# Changing a minibinder against a META domain-containing protein

The target is a META domain-containing protein from Gammaproteobacteria.

Target sequence: MKLSSKSLLAATVSAIVLAGCASHKEKPVTSEDLQSHRWELVKIDDKAVKTDAQSPTPFLQIGDKMTASGNAGCNNFFGQGLVEDSKFRIEKLALTMKLCLGDVMDSETIVQQSLSEWNKLSLNKNTLTLKNSAHTLTYKMAK

Starting binder sequence: MYYRRRFRVYFFDRDNDEYLLYSVIPITEDGNVTDEDAIQDGIETLRDRGIPNVDFVGIREEQ

Predicted complex (target, then binder):
């Protein structure tokens, strides 16, 4: 039985490679991961999104051909979703222009700006995270 | 040179009796995107999305 130095080196390299791969590799997020789901906004940065009876939960929904729609807080939006290299943005975003009172307009400004820019995607089970240079949006998959 | 140029075009949707804010960030190498190009892009895009009857209201470019 030849237990060569090759086996010893392979074991060492395998351990290092496995640790490296496990610590650096994230599953790519694809258009199929986003499609046919409704994503409800739960946090902006580290702050929970406030909701009440008059302010429905902001959401993002991705449909056929990556069409994007949802609510940014007060106003509805629609546009074309794009996924490239686990990054997401809504191209040619259109937003209704209702006026609402209070904190919802501040959150809406952040949401609609963030969605129109490239965001690095992370998906862990039912939690979808969009991160850009200014903000991080955390969504949960709705039932 | 590296700036993202966001065009914000304001439309009135005659069919739904509401204002729309249309936002586009050109990502192409064309560099020659004018205000009129952004307005026409919005009109055509909204038409293709089933909103064919819009009136131009105003336009802004943001950095």
């Amino acid at each position: 039985m030849k237990l060569s130095s090759k086996s010893l080196l392979a074991a060492t390299v395998s351990a290092i490679v496995l640790a490296g791969c496990a610590s650096h590799k994230e599953k790519p997020v694809t258009s199929e991961d986003l499609q046919s789901h409704r994503w409800e906004l739960v946090k902006i940065d580290d702050k929970a999104v406030k909701t009440d009876a008059q302010s429905p939960t902001p959401f993002l929904q991705i449909g056929d051909k990556m069409t994007a729609s949802g609510n940014a807080g007060c106003n509805n939006f629609f546009g074309q979703g794009l996924v490239e290299d686990s990054k997401f943005r809504i191209e040619k975003l259109a937003l209704t222009m209702k006026l609402c009172l209070g904190d919802v307009m501040d959150s809406e400004t952040i949401v609609q700006q963030s969605l129109s820019e490239w965001n690095k995607l992370s998906l862990n089970k039912n939690t979808l995270t969009l991160k850009n240079s200014a903000h991080t949006l955390t969504y949960k998959m709705a039932k | 040179m590296y700036y993202r140029r966001r065009f914000r075009v304001y439309f009135f949707d005659r069919d739904n009796d509401e204002y729309l804010l249309y936002s586009v960030i050109p990502i192409t190498e064309d560099g020659n995107v004018t205000d009129e190009d952004a307005i026409q892009d919005g009109i055509e895009t909204l038409r293709d999305r089933g909103i064919p009857n819009v009136d131009f209201v105003g336009i802004r470019e943001e950095q």

All structures and binding effects described here are computed predictions, not measurements.

Step 1. The bottom line on Tyr10→Trp + Tyr22→Trp is poorer predicted binding than the template, the best design so far and here the starting binder. Trp10 rests on target Met97 as the tyrosine does, while Trp22 keeps the contact with target Lys92 and also reaches Ala94. The larger rings lose no partner, so the contacts do not explain the decline. Neither change is kept.

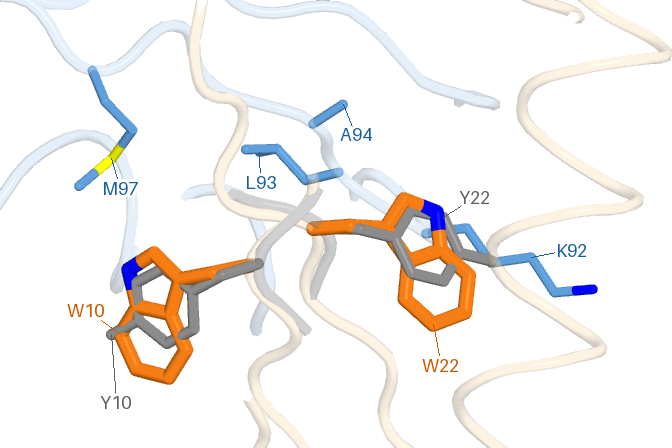
Tyr10→Trp and Tyr22→Trp beside target Lys92, Leu93, Ala94 and Met97, with old side chains gray, new ones orange and target residues blue. The close-ups each come from a single predicted structure, whose polar contacts are dashed; the text counts only contacts that most of the models share.

Step 2. Under Arg8→Asn + Asp41→Thr, predicted affinity for the target falls sharply. In the template, Arg8 only grazes target Gln112, whereas Asp41, on the binder's helix, forms a salt bridge with target Lys92. The variant cannot be placed reliably on the target. Losing the charge pair is a plausible cause, though Asn8 may contribute. The template stays.

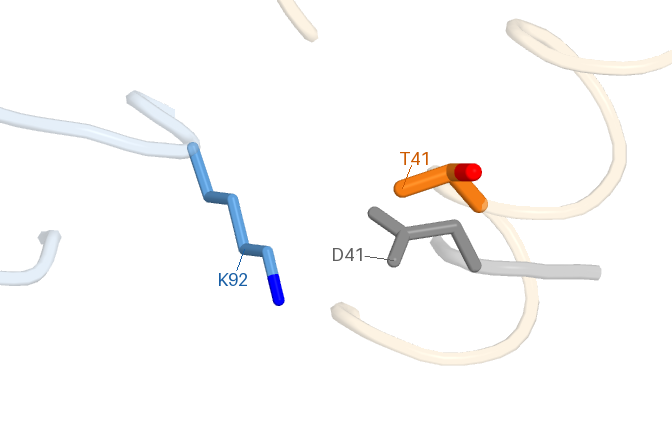
Asp41→Thr beside target Lys92.

Step 3. The modeled complex suggests that Tyr22→Phe + Ile27→Glu leaves binding about the same. Phe22 still lies against target Lys92, which suggests that the hydroxyl is dispensable. Glu27 turns a marginal contact with target Arg89 into a salt bridge, and binder Leu21, Asp41 and Arg49 also gain contacts. An exposed charge pair often barely repays the cost of shedding water, as may happen here. The changes are not adopted.

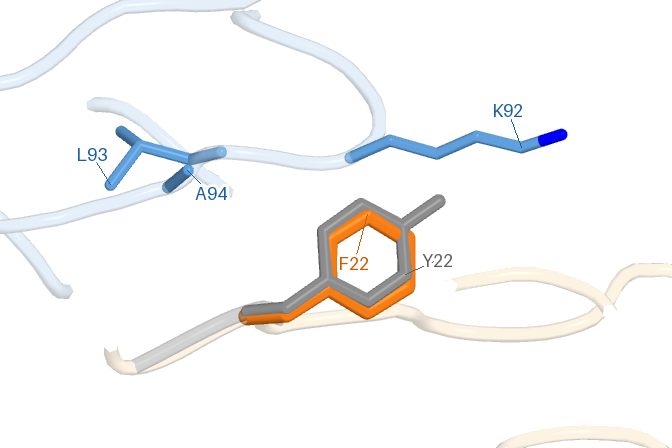
Tyr22→Phe near target Lys92, Leu93 and Ala94.

Step 4. For Glu18→Asp + Tyr19→Val, the upshot is poorer predicted binding. Either acid at binder position 18 just brushes target Thr96. Val19 retains both the backbone hydrogen bond and the packing with target Met97, but binder Tyr10 loses its contact with that methionine. The ring at position 19 may help organize the packing around it. The template is unchanged.

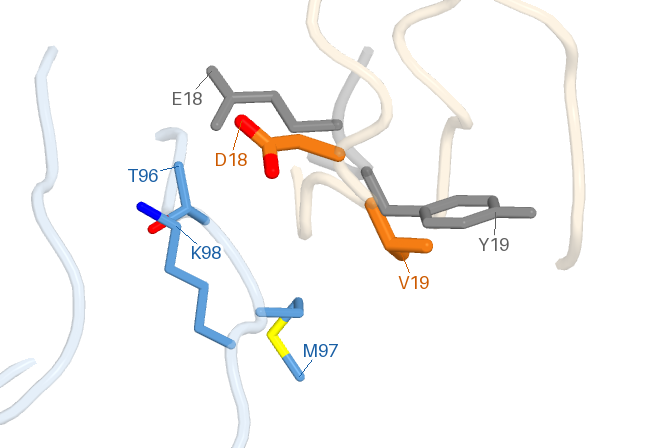
Glu18→Asp and Tyr19→Val alongside target Thr96, Met97 and Lys98.

Step 5. Under Tyr19→Ile + Arg49→Asn, expected affinity drops steeply. Ile19 preserves the contacts with target Met97. From the binder's helix, Arg49 hydrogen-bonds to the backbone of target Phe78 and Lys92 and lies against both and Gly79, whereas Asn49 only touches Phe78. Asparagine is probably too short to span this patch, although losing the ring at 19 may also matter. Both changes are discarded.

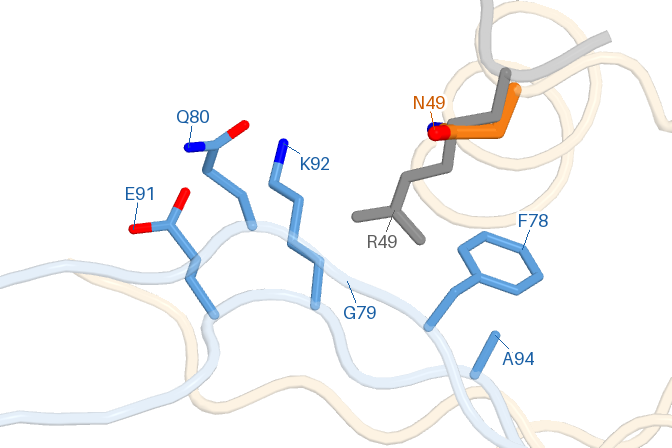
Arg49→Asn facing target Phe78, Gly79 and Lys92.

Step 6. The modeled complex suggests that Arg8→Tyr + Ser23→Tyr + Arg49→Asn loosens binding. Tyr8 trades a faint contact with target Gln112 for a hydrogen bond to Gln113. Tyr23 keeps the backbone bond to target Leu93 and, along with binder Ile25, now leans on target Ser116. Asn49 again holds only target Phe78, a loss these gains apparently cannot offset. The template stands.

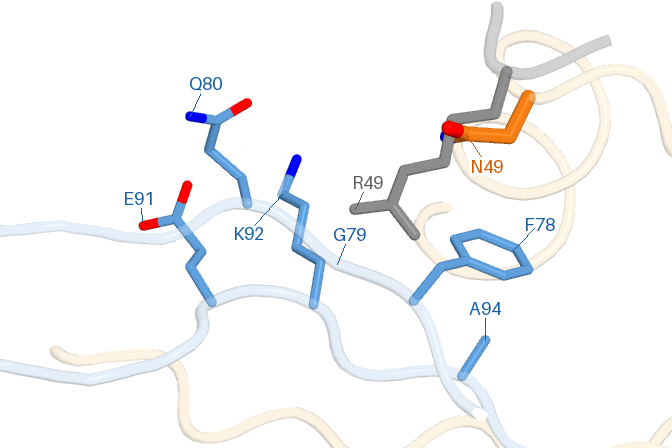
Arg49→Asn with target Phe78, Gly79, Glu91 and Lys92.

Step 7. The bottom line on Leu21→Thr + Ile27→Trp + Asp41→Trp is much poorer predicted binding. No dependable complex emerges, so only the old contacts offer clues. Binder Leu21 pairs with the backbone of target Leu95 and covers Met97, and threonine offers less nonpolar surface for that job. Trp41 cannot form the salt bridge to target Lys92, while Trp27 adds bulk near target Arg89. None is kept.

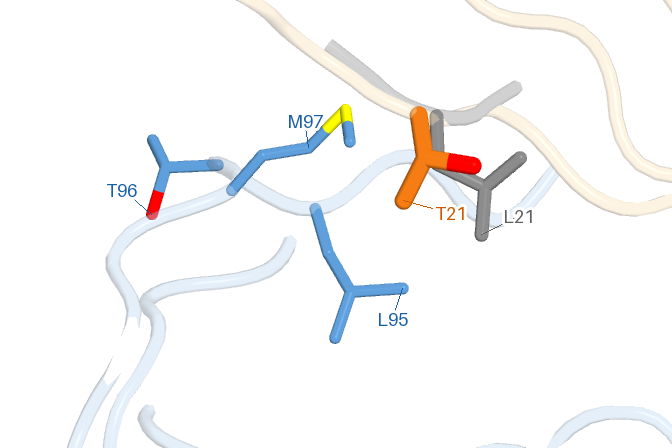
Leu21→Thr next to target Leu95, Thr96 and Met97.

Step 8. With Ile25→Val + Asp41→Ser + Leu46→Tyr, computed affinity goes far down, and the binder's placement becomes uncertain. Ile25 has little contact to lose, merely skimming target Ser116. Ser41, however, lacks the charge that pairs with target Lys92, and Tyr46 may crowd the spot where leucine meets target Phe78. The template is retained.

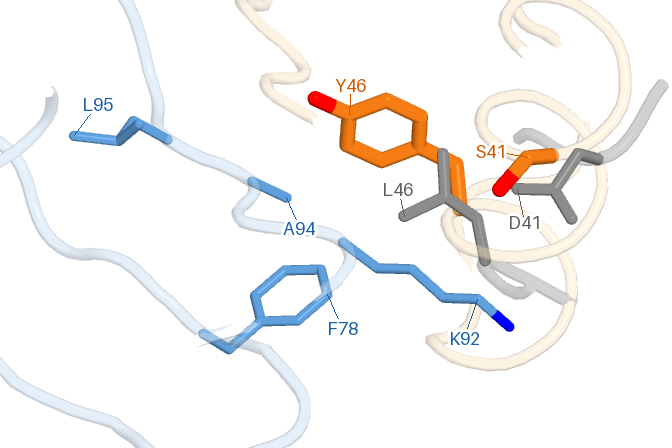
Asp41→Ser and Leu46→Tyr opposite target Phe78, Lys92, Ala94 and Leu95.

Step 9. Modeling suggests that Tyr22→Asp + Asp41→Glu + Ile51→Phe greatly loosens binding, with no trustworthy bound arrangement. Asp22 removes the ring lying on target Lys92, Glu41 lengthens that lysine's acidic partner, and Phe51 enlarges a loop residue touching target Phe78. Negative charge near the lysine seems insufficient without the appropriate shape, though the three effects cannot be separated. All are dropped.

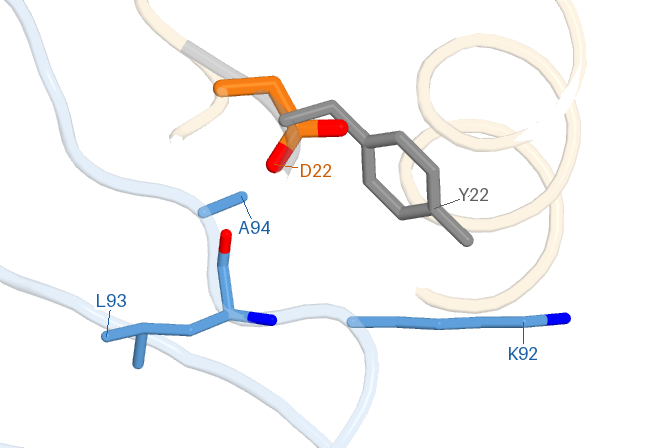
Tyr22→Asp beside target Lys92, Leu93 and Ala94.

Step 10. For Leu46→Met + Arg49→Asp, the result is far poorer predicted binding. Both original helix residues touch target Phe78, and the variant has no reliable position from which to read new contacts. Aspartate is short and cannot donate arginine's hydrogen bonds to the target backbone, a likely liability to which flexible Met46 may add. The template stays.

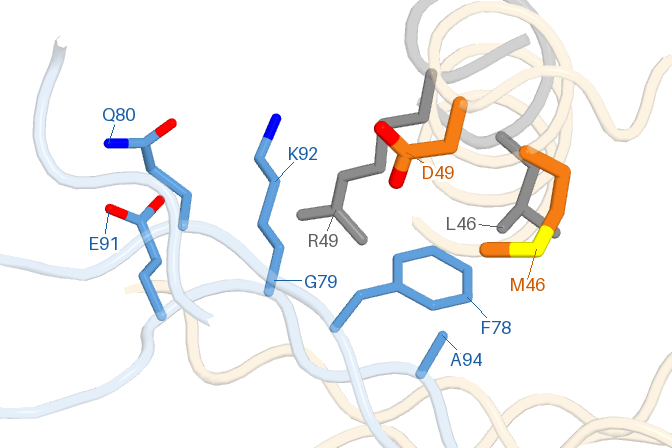
Leu46→Met and Arg49→Asp near target Phe78, Gly79 and Lys92.

Step 11. Under Tyr10→Leu + Ser23→Val + Arg49→Met, predicted affinity goes down. Leu10 still meets target Met97, and Val23 maintains the backbone bond to target Leu93. Met49 covers target Phe78 and Gly79 but loses Lys92 and arginine's hydrogen bonds. A long nonpolar chain thus appears to do only part of arginine's work. These changes are set aside.

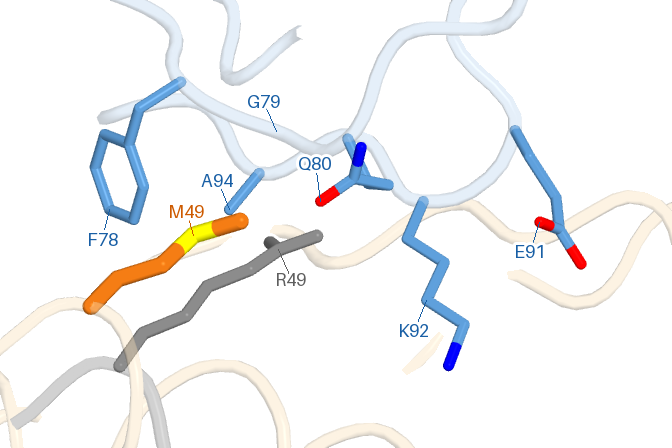
Arg49→Met facing target Phe78, Gly79 and Lys92.

Step 12. The modeled complex suggests that Leu20→Trp + Ile27→Val tightens binding. On the binder's second strand, Leu20 touches only target Thr96, whereas Trp20 spreads across Phe78, Ala94, Leu95 and Thr96. The broad indole plausibly suits this largely nonpolar surface. Val27 gives up a faint contact with target Arg89. Binder Thr45 leaves target Lys92, and binder Arg49 now hydrogen-bonds to the backbone of Gly79 instead of Lys92. This variant becomes the template.

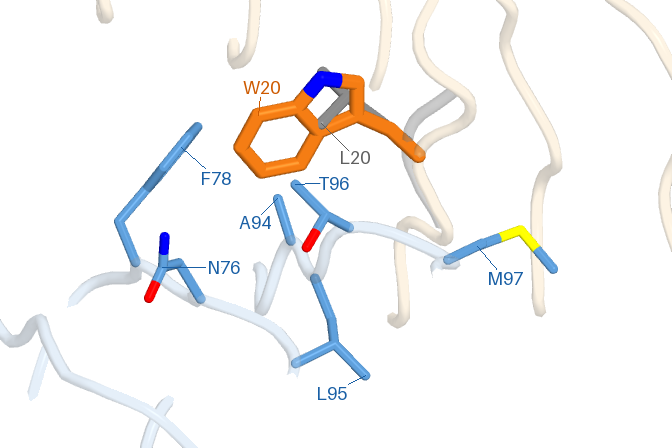
Leu20→Trp over target Phe78, Ala94, Leu95 and Thr96.

Step 13. The bottom line on Trp20→Leu + Ser23→Ile is essentially unaffected predicted binding. Leu20 retreats to target Thr96 alone, while Ile23 adds side-chain packing to its backbone bond with target Leu93. Binder Arg6, Leu21 and Thr45 also gain packing, and Arg49 loses its bond to target Gly79. A gain at position 23 may be canceling a loss at 20. The template keeps Trp20 and Ser23.

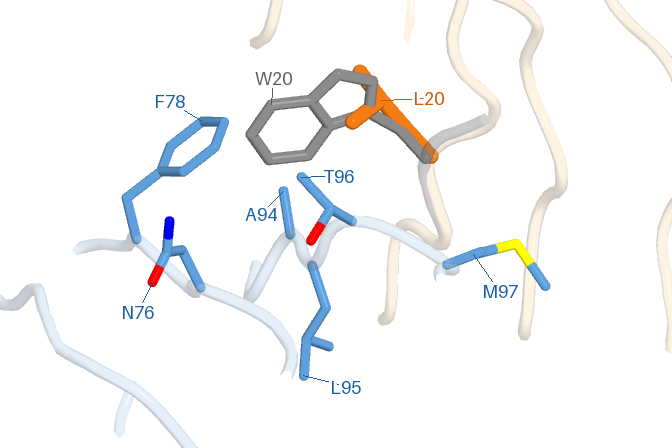
Trp20→Leu over target Phe78, Ala94, Leu95 and Thr96.

Step 14. Under Tyr19→Val + Tyr22→Ile, modeled affinity falls a long way. Val19 again retains its contacts with target Met97. Tyr22 touches target Lys92 and Ala94 in this template, but Ile22 reaches only Ala94. A flat ring probably supports the lysine's long hydrocarbon stem better than a branched chain does, although Val19, also present in step 4, may share the blame. Neither change is carried forward.

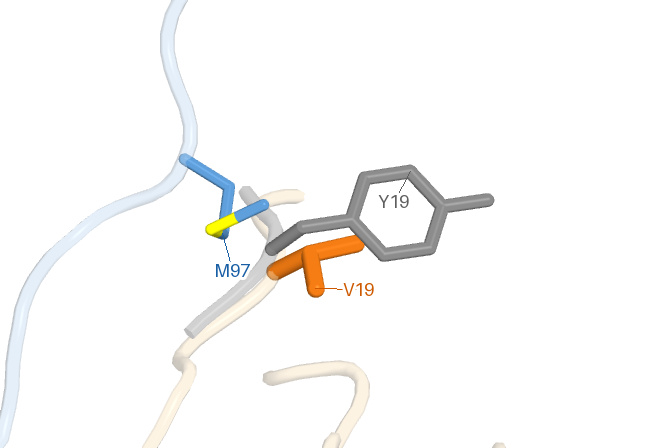
Tyr19→Val beside target Met97.

Step 15. The modeled complex suggests that Arg6→Gly + Arg8→Leu + Arg49→Glu severely weakens binding. Gly6 forfeits the salt bridge with target Glu117, and Leu8 loses glancing contacts with target Gln112 and Gln113. Glu49 stays on target Phe78 but cannot donate the hydrogen bond to Gly79. The lost polar links are likely causes, and glycine may also destabilize the binder's first strand. The template stands.

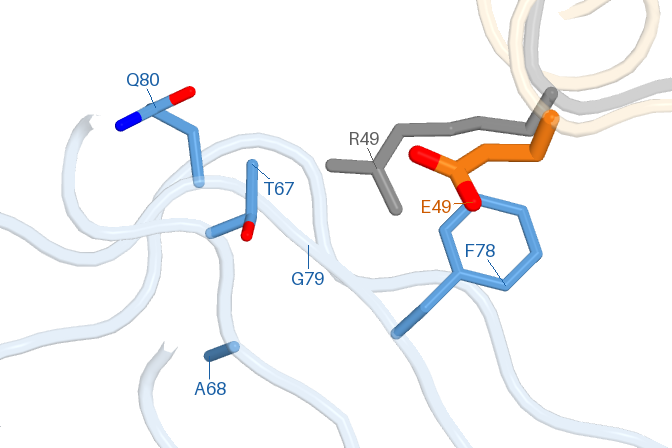
Arg49→Glu near target Ala68, Phe78 and Gly79.

Step 16. For Arg4→Ala + Tyr19→Ser + Ser23→Thr, the upshot is much poorer predicted binding. Position 4 has no lasting target contact in either form. The binder shifts: Ser19 leaves target Met97, and Thr23 touches target Ala94 instead of pairing with Leu93. Binder Trp20 takes over the backbone bond to Met97 and abandons target Phe78, Ala94 and Leu95. Tyr19 may therefore help hold the paired strands in register. The changes are discarded.

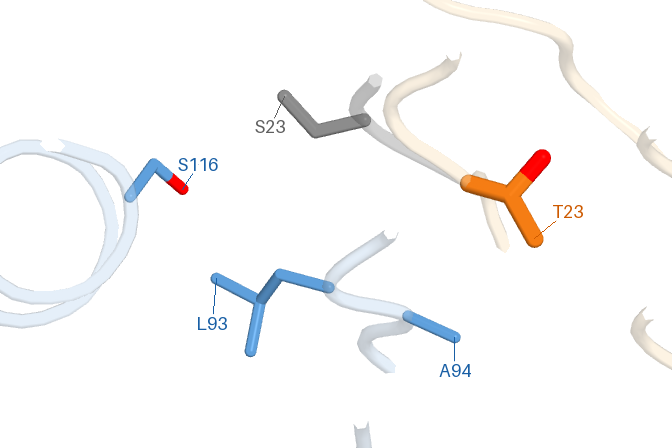
Ser23→Thr with target Leu93, Ala94 and Ser116.

Step 17. Under Met1→Ser + Arg8→Tyr, predicted affinity goes up. Position 1 stays clear of the target, and Tyr8 makes no persistent contact where arginine skims target Gln112 and Gln113. The hydrogen bond from step 6 does not reappear, and the contacts leave the gain unexplained. Both changes enter the template.

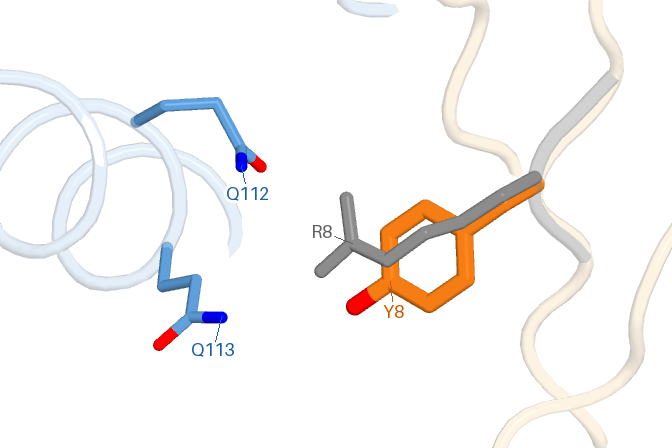
Arg8→Tyr near target Gln112 and Gln113.

Step 18. The modeled complex suggests that Ser23→Ile + Ile25→Glu + Pro26→Tyr tightens binding. Ile23 keeps the backbone bond to target Leu93 and nestles against Leu93 and Gln112, consistent with step 13. Glu25 exchanges a backbone hydrogen bond to target Glu91 for a salt bridge with Arg89. Position 26 remains out of contact, though tyrosine generally suits a strand better than proline. Binder Arg6 gains a hydrogen bond to target Ser116, while Tyr22 loses target Ala94. Any of the three changes could contribute, and all are kept.

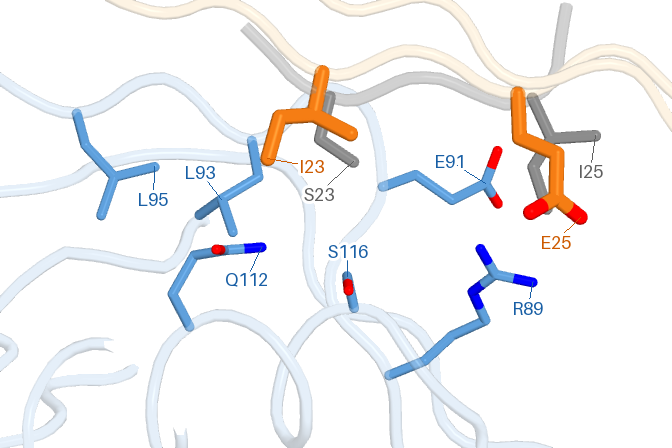
Ser23→Ile and Ile25→Glu among target Arg89, Glu91, Leu93 and Gln112.

The best design is the one from step 18, carrying Met1→Ser + Arg8→Tyr + Leu20→Trp + Ser23→Ile + Ile25→Glu + Pro26→Tyr + Ile27→Val. It is predicted to bind far better than the starting binder, and its interface is modeled with confidence.

Final binder sequence: SYYRRRFYVYFFDRDNDEYWLYIVEYVTEDGNVTDEDAIQDGIETLRDRGIPNVDFVGIREEQ

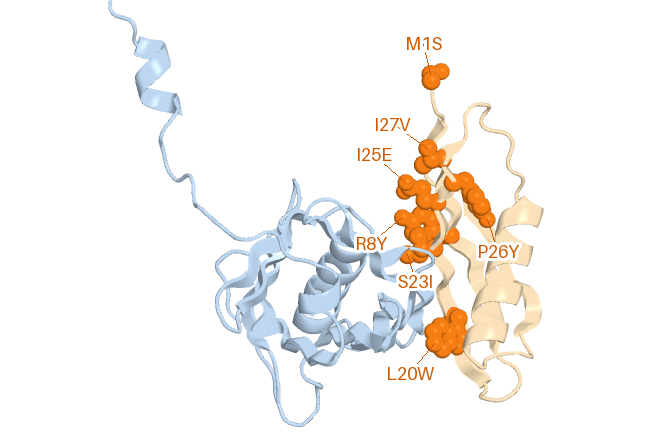
The whole final complex, with the target pale blue, the binder pale orange and side chains that differ from the start as orange spheres.

The predictions favor a binder whose second strand pairs with the target backbone, joining binder positions 19, 21 and 23 to target Met97, Leu95 and Leu93. Because every step combines changes, the preferences at single positions are inferences. Binder Tyr10, Tyr19 and Leu21 supply hydrophobic cover for target Met97. A broad aromatic at 20 suits the surface between target Phe78 and Thr96, tyrosine or phenylalanine at 22 suits target Lys92, and isoleucine at 23 fits against target Leu93.

Around that strand, the favored design matches charges, with binder Asp41 against target Lys92, Arg6 against target Glu117 and Glu25 against target Arg89. It surrounds target Phe78 with aliphatic Leu46 and Ile51 and with Arg49, which also donates a hydrogen bond to the target backbone. Ser1, Tyr8, Tyr26 and Val27 accompany predicted gains without steady contacts of their own. The predictions argue against replacing binder Tyr19, Asp41, Leu46 or Arg49, since every variant that does so fares worse, and against removing the ring at 22 or disturbing the register of the paired strands.